Client: The target is the head-tail adaptor protein.

Target sequence: MFKVNIGDLNKRIVIQKYITTQNENGFDIEEWIDYKAIRASMNNLWGKEFYAAKAVQAENTVEFIVRYSKDLKNINTKEYRIKTIKDKNATKEKDKYRYFDITFIDNIQYKNRWLKIKAIEVI

Starting binder: QQAAYEARHRALFAYYKRFIEKMSAEEKKAWARFLRENAPELYQYLKANPEAKKLLGLEVFEAEEEAEEQ

Structure prediction before any mutation:
Amino acid sequence: MFKVNIGDLNKRIVIQKYITTQNENGFDIEEWIDYKAIRASMNNLWGKEFYAAKAVQAENTVEFIVRYSKDLKNINTKEYRIKTIKDKNATKEKDKYRYFDITFIDNIQYKNRWLKIKAIEVI
Amino acid sequence: QQAAYEARHRALFAYYKRFIEKMSAEEKKAWARFLRENAPELYQYLKANPEAKKLLGLEVFEAEEEAEEQ
Repeated sequence: MFKVNIGDLNKRIVIQKYITTQNENGFDIEEWIDYKAIRASMNNLWGKEFYAAKAVQAENTVEFIVRYSKDLKNINTKEYRIKTIKDKNATKEKDKYRYFDITFIDNIQYKNRWLKIKAIEVI
Repeated sequence: QQAAYEARHRALFAYYKRFIEKMSAEEKKAWARFLRENAPELYQYLKANPEAKKLLGLEVFEAEEEAEEQ
């Protein structure tokens, strides 16, 4: 039975959406915007098949578990990514945030209670 | 958006390429299995990319996986 400890939802993440807008001159601008801030658990995905972890940076492959909501019904791997805080005191964005490309989304047993979001960090 | 999405996959492969080059055949199989399960769209990109397919040995991997399923 899939079970989530509420205390494990201790990480704040932002789901971002990739959008296209037009500037004042009608030219397309593509950008990531903040879509939804939510609590998540965050865990490494690698198992003992990857115990050669020195050859692969295991902390770059992660699983987020979040509570399902209707806002998340249509998230997908193409248009959405995840931003997390790395060091809120940093001045450069690459030092302040970590960004993750979503690679798989699992609505656990299709029950609309929990989403498992698998992701790989953007470097 | 499709082009940007594929560019992100290409960047991921470029990043992991140096690690893949150091993997044993067993590690490559484990990595391929991991990607197929956890990042199926990235896995499909790698299968379609001749350099990635060759580097990871995906043709042999899939042949071995298919034989094991019989």

Consultant: All structures and binding effects discussed here are predicted by computer, not measured at the bench.

Client: The first mutant is A39I. In the binder, A39 sits in the loop between helices 2 and 3, against target T103. What happens?

Consultant: It is predicted to diminish binding sharply, and no reliable bound arrangement emerges. The loop probably lies too close to the target to accept a bulky, branched side chain in place of a methyl group.

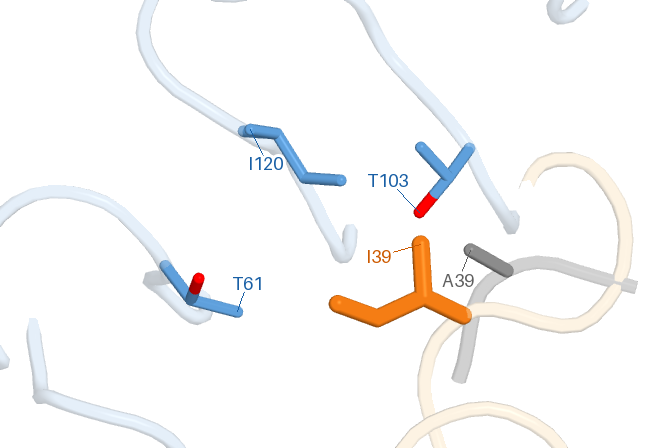
A39I near target T61, T103 and I120, with the old side chain gray, the new one orange and target residues blue. These views use one predicted model apiece and draw its polar contacts as dashes; some don't hold up in repeat predictions, and the text doesn't count them.

Client: What about R8K/W31F? In helix 1, R8 rests on target W32, hydrogen-bonds to the K78 backbone and forms a salt bridge with D101. In helix 2, W31 lies against target F50 and V56.

Consultant: The pair is expected to hurt, leaving the binder's placement uncertain. Lysine keeps the charge but lacks arginine's flat, hydrogen-bonding guanidinium group. That may matter, though either mutation could be responsible.

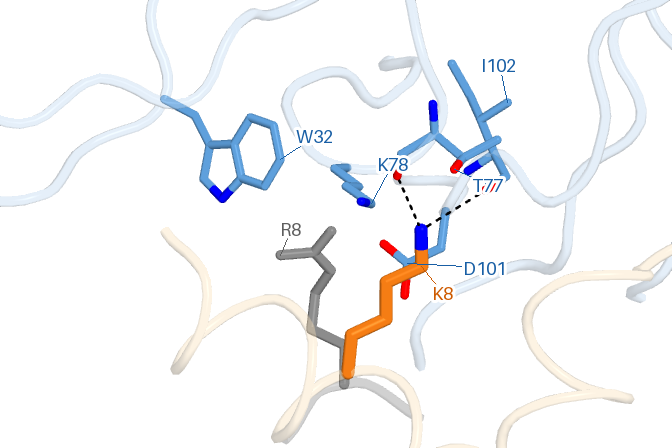
R8K with target W32, T77, K78 and D101.

Client: And Q1S/F19P? At the binder's tip, Q1 touches target Y18 and hydrogen-bonds to its backbone. F19, in helix 1, meets target A55 and Q57.

Consultant: This mutant is predicted to boost binding and becomes the parent sequence, on which further mutations are made. S1 only grazes target E30, as P19 does target A55. However, binder R8 gains a hydrogen bond to the target's T77 backbone, while binder Y16 meets target N60 and bonds to the E121 backbone. Helix 1 may settle more favorably, but the mutations' contributions cannot be separated.

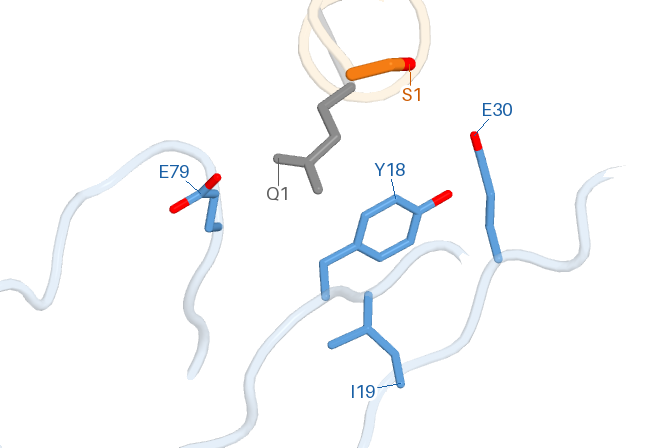
Q1S with target Y18, I19, E30 and E79.

Client: How does E27M fare? This helix 2 glutamate has no lasting contact with the target.

Consultant: It is expected to hurt. M27 reaches target A53, but binder L12 loses its contact with target I120. The new peripheral contact may come at the cost of more useful hydrophobic packing.

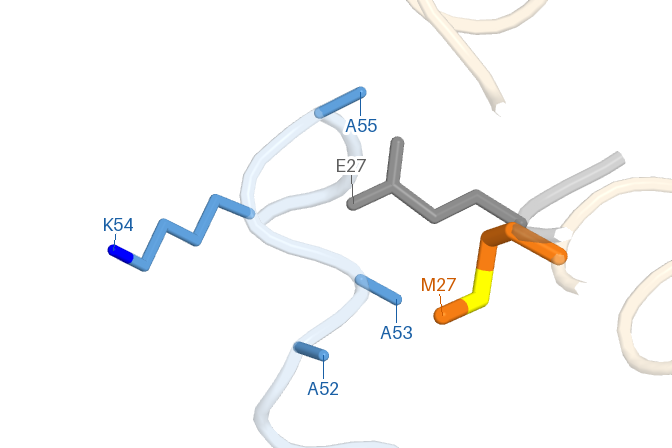
E27M beside target A52, A53, K54 and A55.

Client: In helix 3, E41 hydrogen-bonds to target T77. What does E41L do?

Consultant: The prediction is diminished binding. L41 hardly reaches T77, although binder P19 now sits against target A55. Leucine's side chain cannot hydrogen-bond, and it apparently offers too little packing in return.

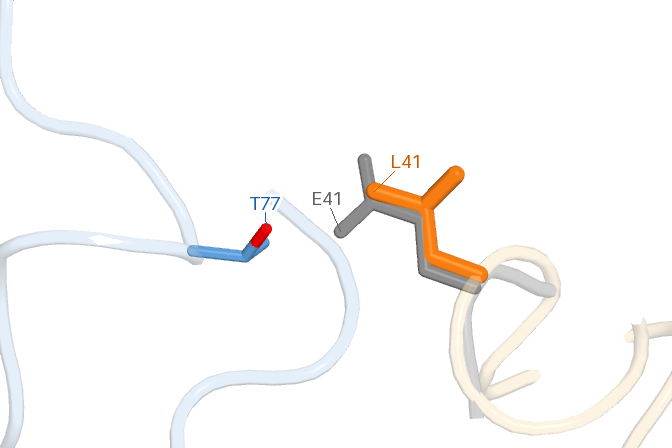
E41L beside target T77.

Client: L35, in helix 2, only brushes target I120. What about L35K?

Consultant: That is expected to hurt badly, and no dependable complex is predicted. Lysine probably puts a charge into greasy surroundings, either beside I120 or within the binder's own core. A light contact does not make a position free to change.

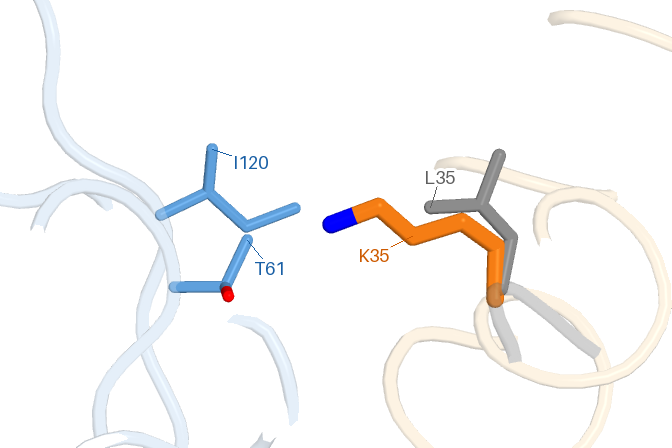
L35K overlaid on the parent's pose, with target T61 and I120.

Client: E27Y/A30Y puts tyrosines into helix 2. E27 has no regular partner, while A30 rests against target F50. What is the effect?

Consultant: Together they are predicted to diminish binding. Y27 finds no stable partner either, and Y30 gives up F50, merely skimming target W46 and E49. The ring may be too large for the space alanine occupies, though A30Y is not seen alone.

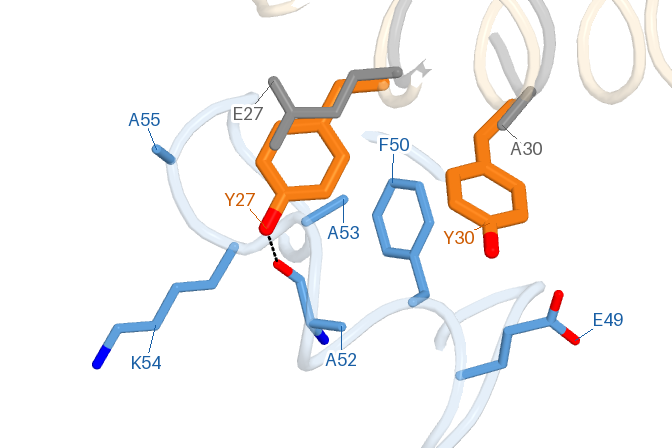
E27Y/A30Y near target E49, F50, A53 and K54.

Client: And Y5Q/E27W? Y5, in helix 1, hydrogen-bonds to target T77 and leans on T77 and K78. E27 still lacks a consistent contact.

Consultant: This combination is expected to hurt greatly, with no well-defined position on the target. Losing the tyrosine's ring and hydroxyl is a plausible cause, but the bulky tryptophan could contribute too.

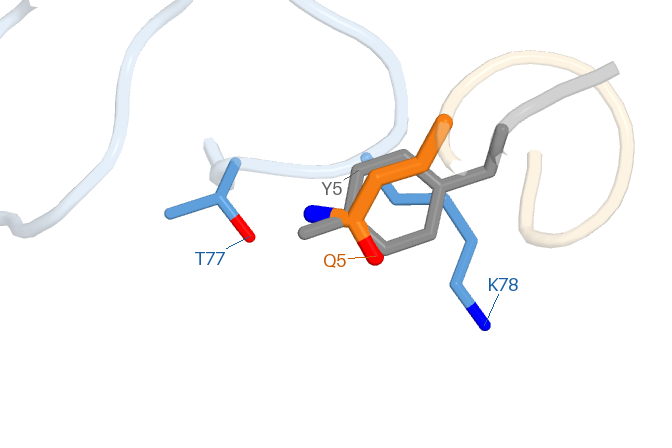
Y5Q overlaid on the parent's pose, with target T77 and K78.

Client: What about Y15Q/L35I? Y15, in helix 1, lies against target I123, and L35 is at the edge of target I120.

Consultant: The pair is expected to help, and it becomes the parent sequence. Q15 still touches I123 and adds hydrogen bonds to the target backbone at E121 and I123, while I35 stays in faint contact with I120. Binder Y16 loses its contacts with target N60 and E121, and binder W31 with target W46. Glutamine's amide plausibly suits the exposed backbone, and isoleucine, unlike lysine, keeps position 35 hydrophobic. Either could account for the gain.

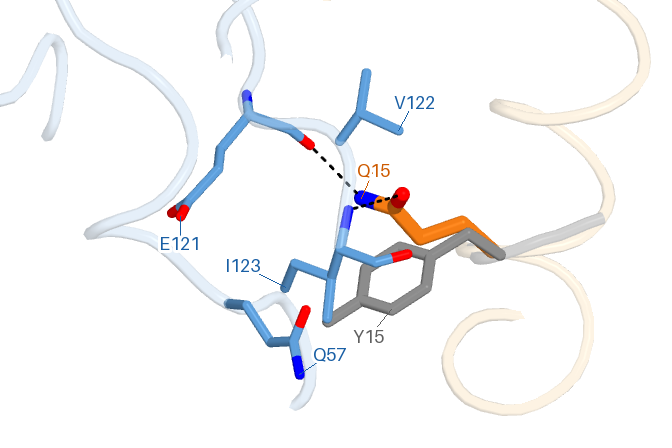
Y15Q with target Q57, E121, V122 and I123.

Client: Q2, at the start of helix 1, hydrogen-bonds to target K78. How does Q2D compare?

Consultant: It is predicted to boost binding and joins the parent sequence. D2 forms a salt bridge with K78. Binder Y5 and F34 gain packing against target T77 and W46, respectively, although binder E41 loses its bond to T77. A negative charge probably complements the lysine better than a neutral amide does.

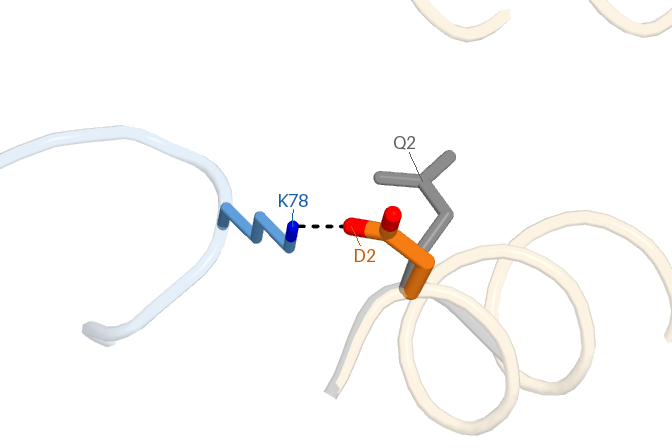
Q2D beside target K78.

Client: What does A39I do in this parent sequence, where A39 still sits against target T103?

Consultant: Again it is predicted to diminish binding severely, without a credible bound arrangement. The mutations elsewhere seem to have made no extra room at this loop.

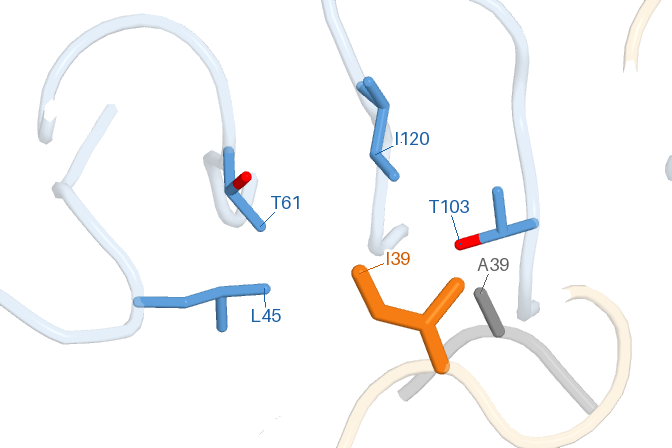
A39I with target L45, T61, T103 and I120.

Client: And R8M/A39G? R8 contacts target W32, D101 and the backbone of T77 and K78, while A39 touches target T103.

Consultant: This mutant is expected to hurt substantially, and its placement is unresolved. Methionine cannot reproduce arginine's salt bridge or hydrogen bonds, while glycine removes a methyl group and may loosen the loop. Either loss, or both, could explain it.

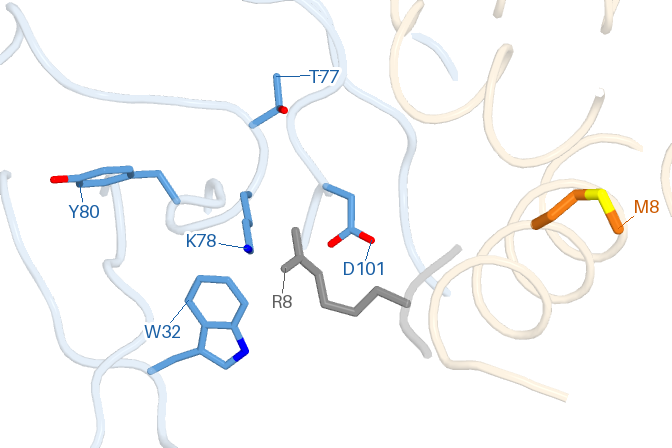
R8M overlaid on the parent's pose, with target W32, T77, K78, Y80 and D101.

Client: E37R reverses a charge in helix 2, where E37 just reaches target K118. Does that matter?

Consultant: Predicted binding is essentially unchanged, so the parent sequence stays. R37 is similarly marginal against K118, and binder R8 loses its bond to the target's T77 backbone. Position 37 is probably too exposed to solvent for its charge to count for much.

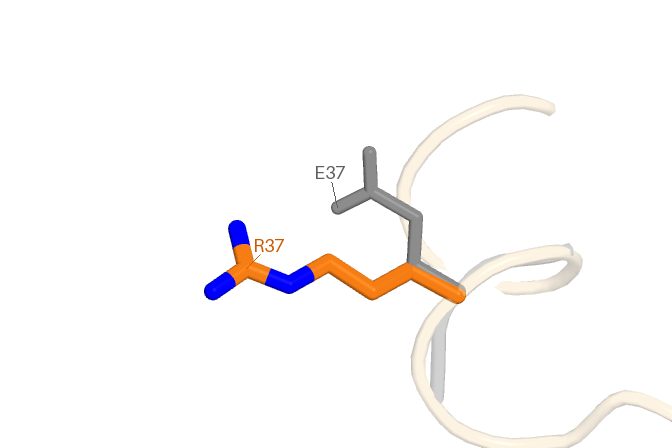
E37R, with no target residue near enough to be drawn.

Client: What about D2I, at the aspartate that pairs with target K78?

Consultant: It is expected to hurt. I2 makes no lasting target contact. Binder E41 regains its bond to target T77, but binder Y5 loses its packing there and R8 its backbone bond. Together with Q2D, this suggests that the charge pair helps hold this end of helix 1 in place.

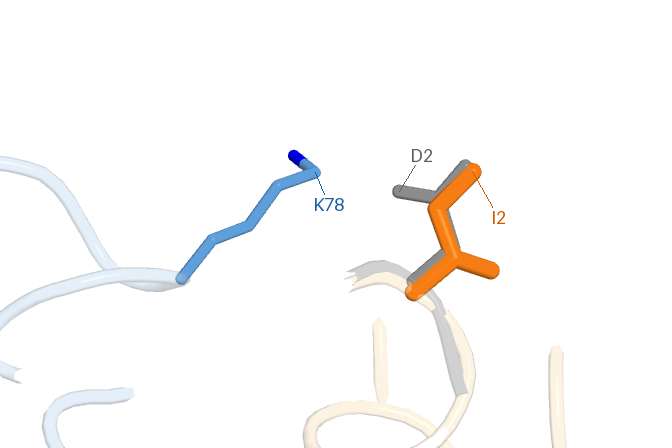
D2I beside target K78.

Client: How about F34V/P40T? F34, in helix 2, nestles among target L45, W46, F50 and T61. P40, in helix 3, rests on target F104.

Consultant: These mutations are predicted to diminish binding. V34 keeps only W46 and T61, and T40 has no steady partner. Helix 1 contacts shift too: Y16 gains some, while S1, Y5 and Q15 lose some. Poorer coverage of the target's hydrophobic surface is the likely reason, and both mutations reduce it.

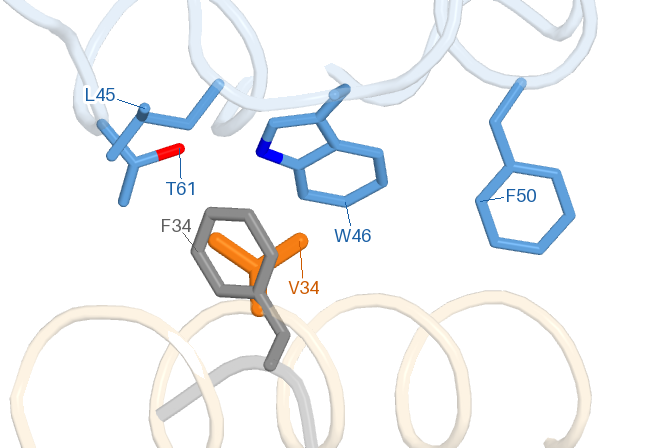
F34V with target L45, W46, F50 and T61.

Client: And P19I/N38W? P19 touches target A55. N38, ending helix 2, lies against target L45 and K118, hydrogen-bonds to K118, and bonds through its own backbone to target T103.

Consultant: Binding is expected to stay about level, and the parent sequence is kept. I19 skims target A55 and Q57. W38 spreads over target L45, T61, V62, K118 and I120, keeps the T103 bond, and trades the K118 bond for one to the A119 backbone. The contacts do not explain why this broader footprint brings no gain; the mutations might offset each other.

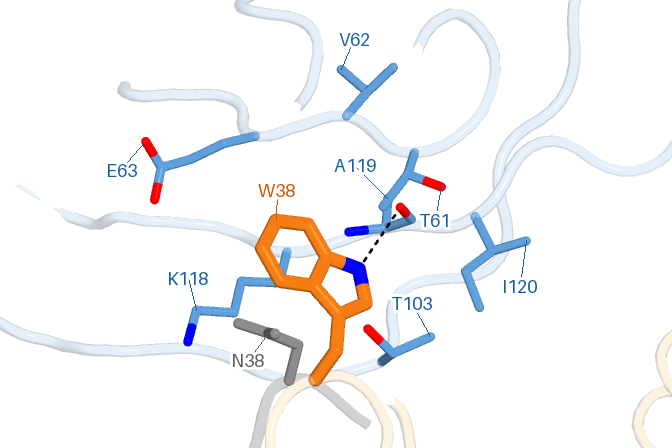
N38W with target T61, V62, T103, K118, A119 and I120.

Client: What happens with R8K/W31Y? R8 still engages target W32, T77, K78 and D101, and in this parent sequence W31 leans on target W46.

Consultant: The pair is predicted to diminish binding greatly, with no trustworthy complex. Every mutant replacing R8 fares poorly, which suggests that arginine's shape matters as well as its charge. Each carries another mutation, however, and here the smaller ring at position 31 may also be costly.

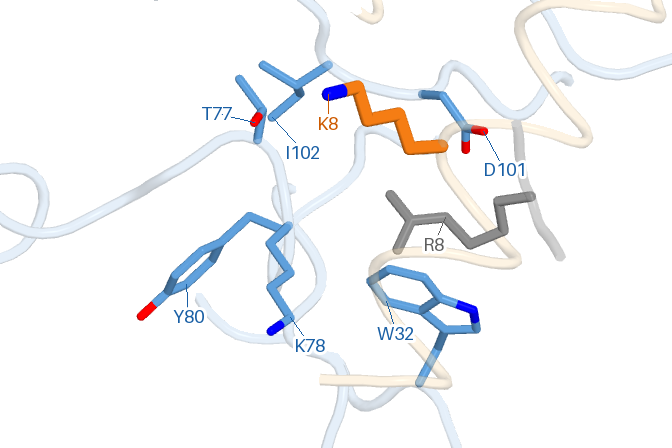
R8K overlaid on the parent's pose, with target W32, T77, K78, Y80 and D101.

Client: And Y5L/W31F? Y5 hydrogen-bonds to target T77 and lies along T77 and K78, while W31 meets target W46.

Consultant: It is expected to hurt a great deal. L5 retains only K78, and F31 touches target V56 instead of W46. Binder E41 recovers its bond to target T77, while binder S1 loses one to target E30. The smaller side chains probably fit less well, and neither can hydrogen-bond, but their separate effects are unknown.

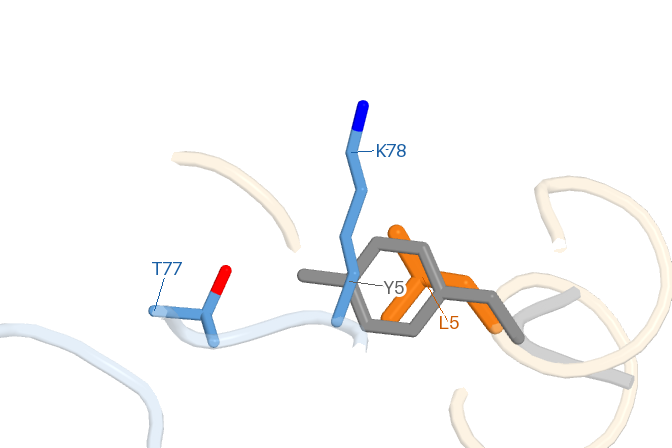
Y5L with target T77 and K78.

Client: Which design comes out best overall?

Consultant: The one carrying Q1S/Q2D/Y15Q/F19P/L35I. It is predicted to bind far better than the starting binder, and its interface is modelled with confidence.

Final binder: SDAAYEARHRALFAQYKRPIEKMSAEEKKAWARFIRENAPELYQYLKANPEAKKLLGLEVFEAEEEAEEQ

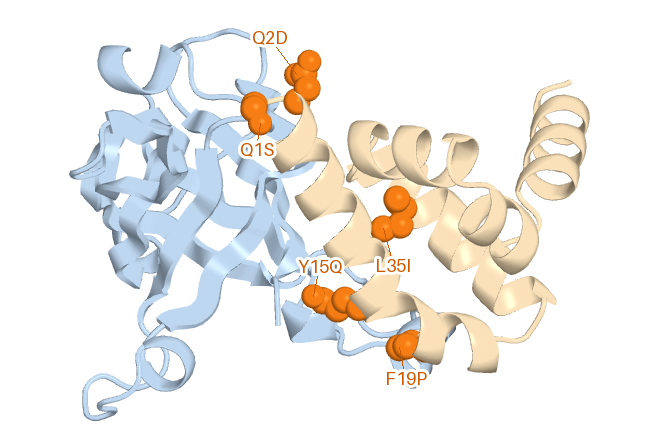
The whole final complex, with the target pale blue, the binder pale orange and side chains that differ from the start as orange spheres.

Client: So what does this target want from a binder?

Consultant: Along binder helix 1, the predictions favor well-matched polar groups. The clearest case is aspartate at position 2, facing target K78. Paired mutations also support tyrosine at 5 against target T77 and K78, arginine at 8 linking target W32, D101 and nearby backbone, and glutamine at 15 for the backbone of target E121 and I123. Serine at 1 and proline at 19 are favored as a pair.

Elsewhere, they favor hydrophobic side chains of fitting size. Binder L12 and Y16 cover target I120, while a small A30 and aromatic W31 and F34 meet the target patch around L45, W46 and F50. Binder N38 bonds to target K118, A39 fits against target T103, and P40 rests on target F104.

The predictions argue most directly against branched bulk at binder position 39, lysine at the hydrophobic position 35, and greasy replacements for D2, E27 or E41. Reversing the charge at 37 makes little difference, and extra contacts alone do not ensure better predicted binding.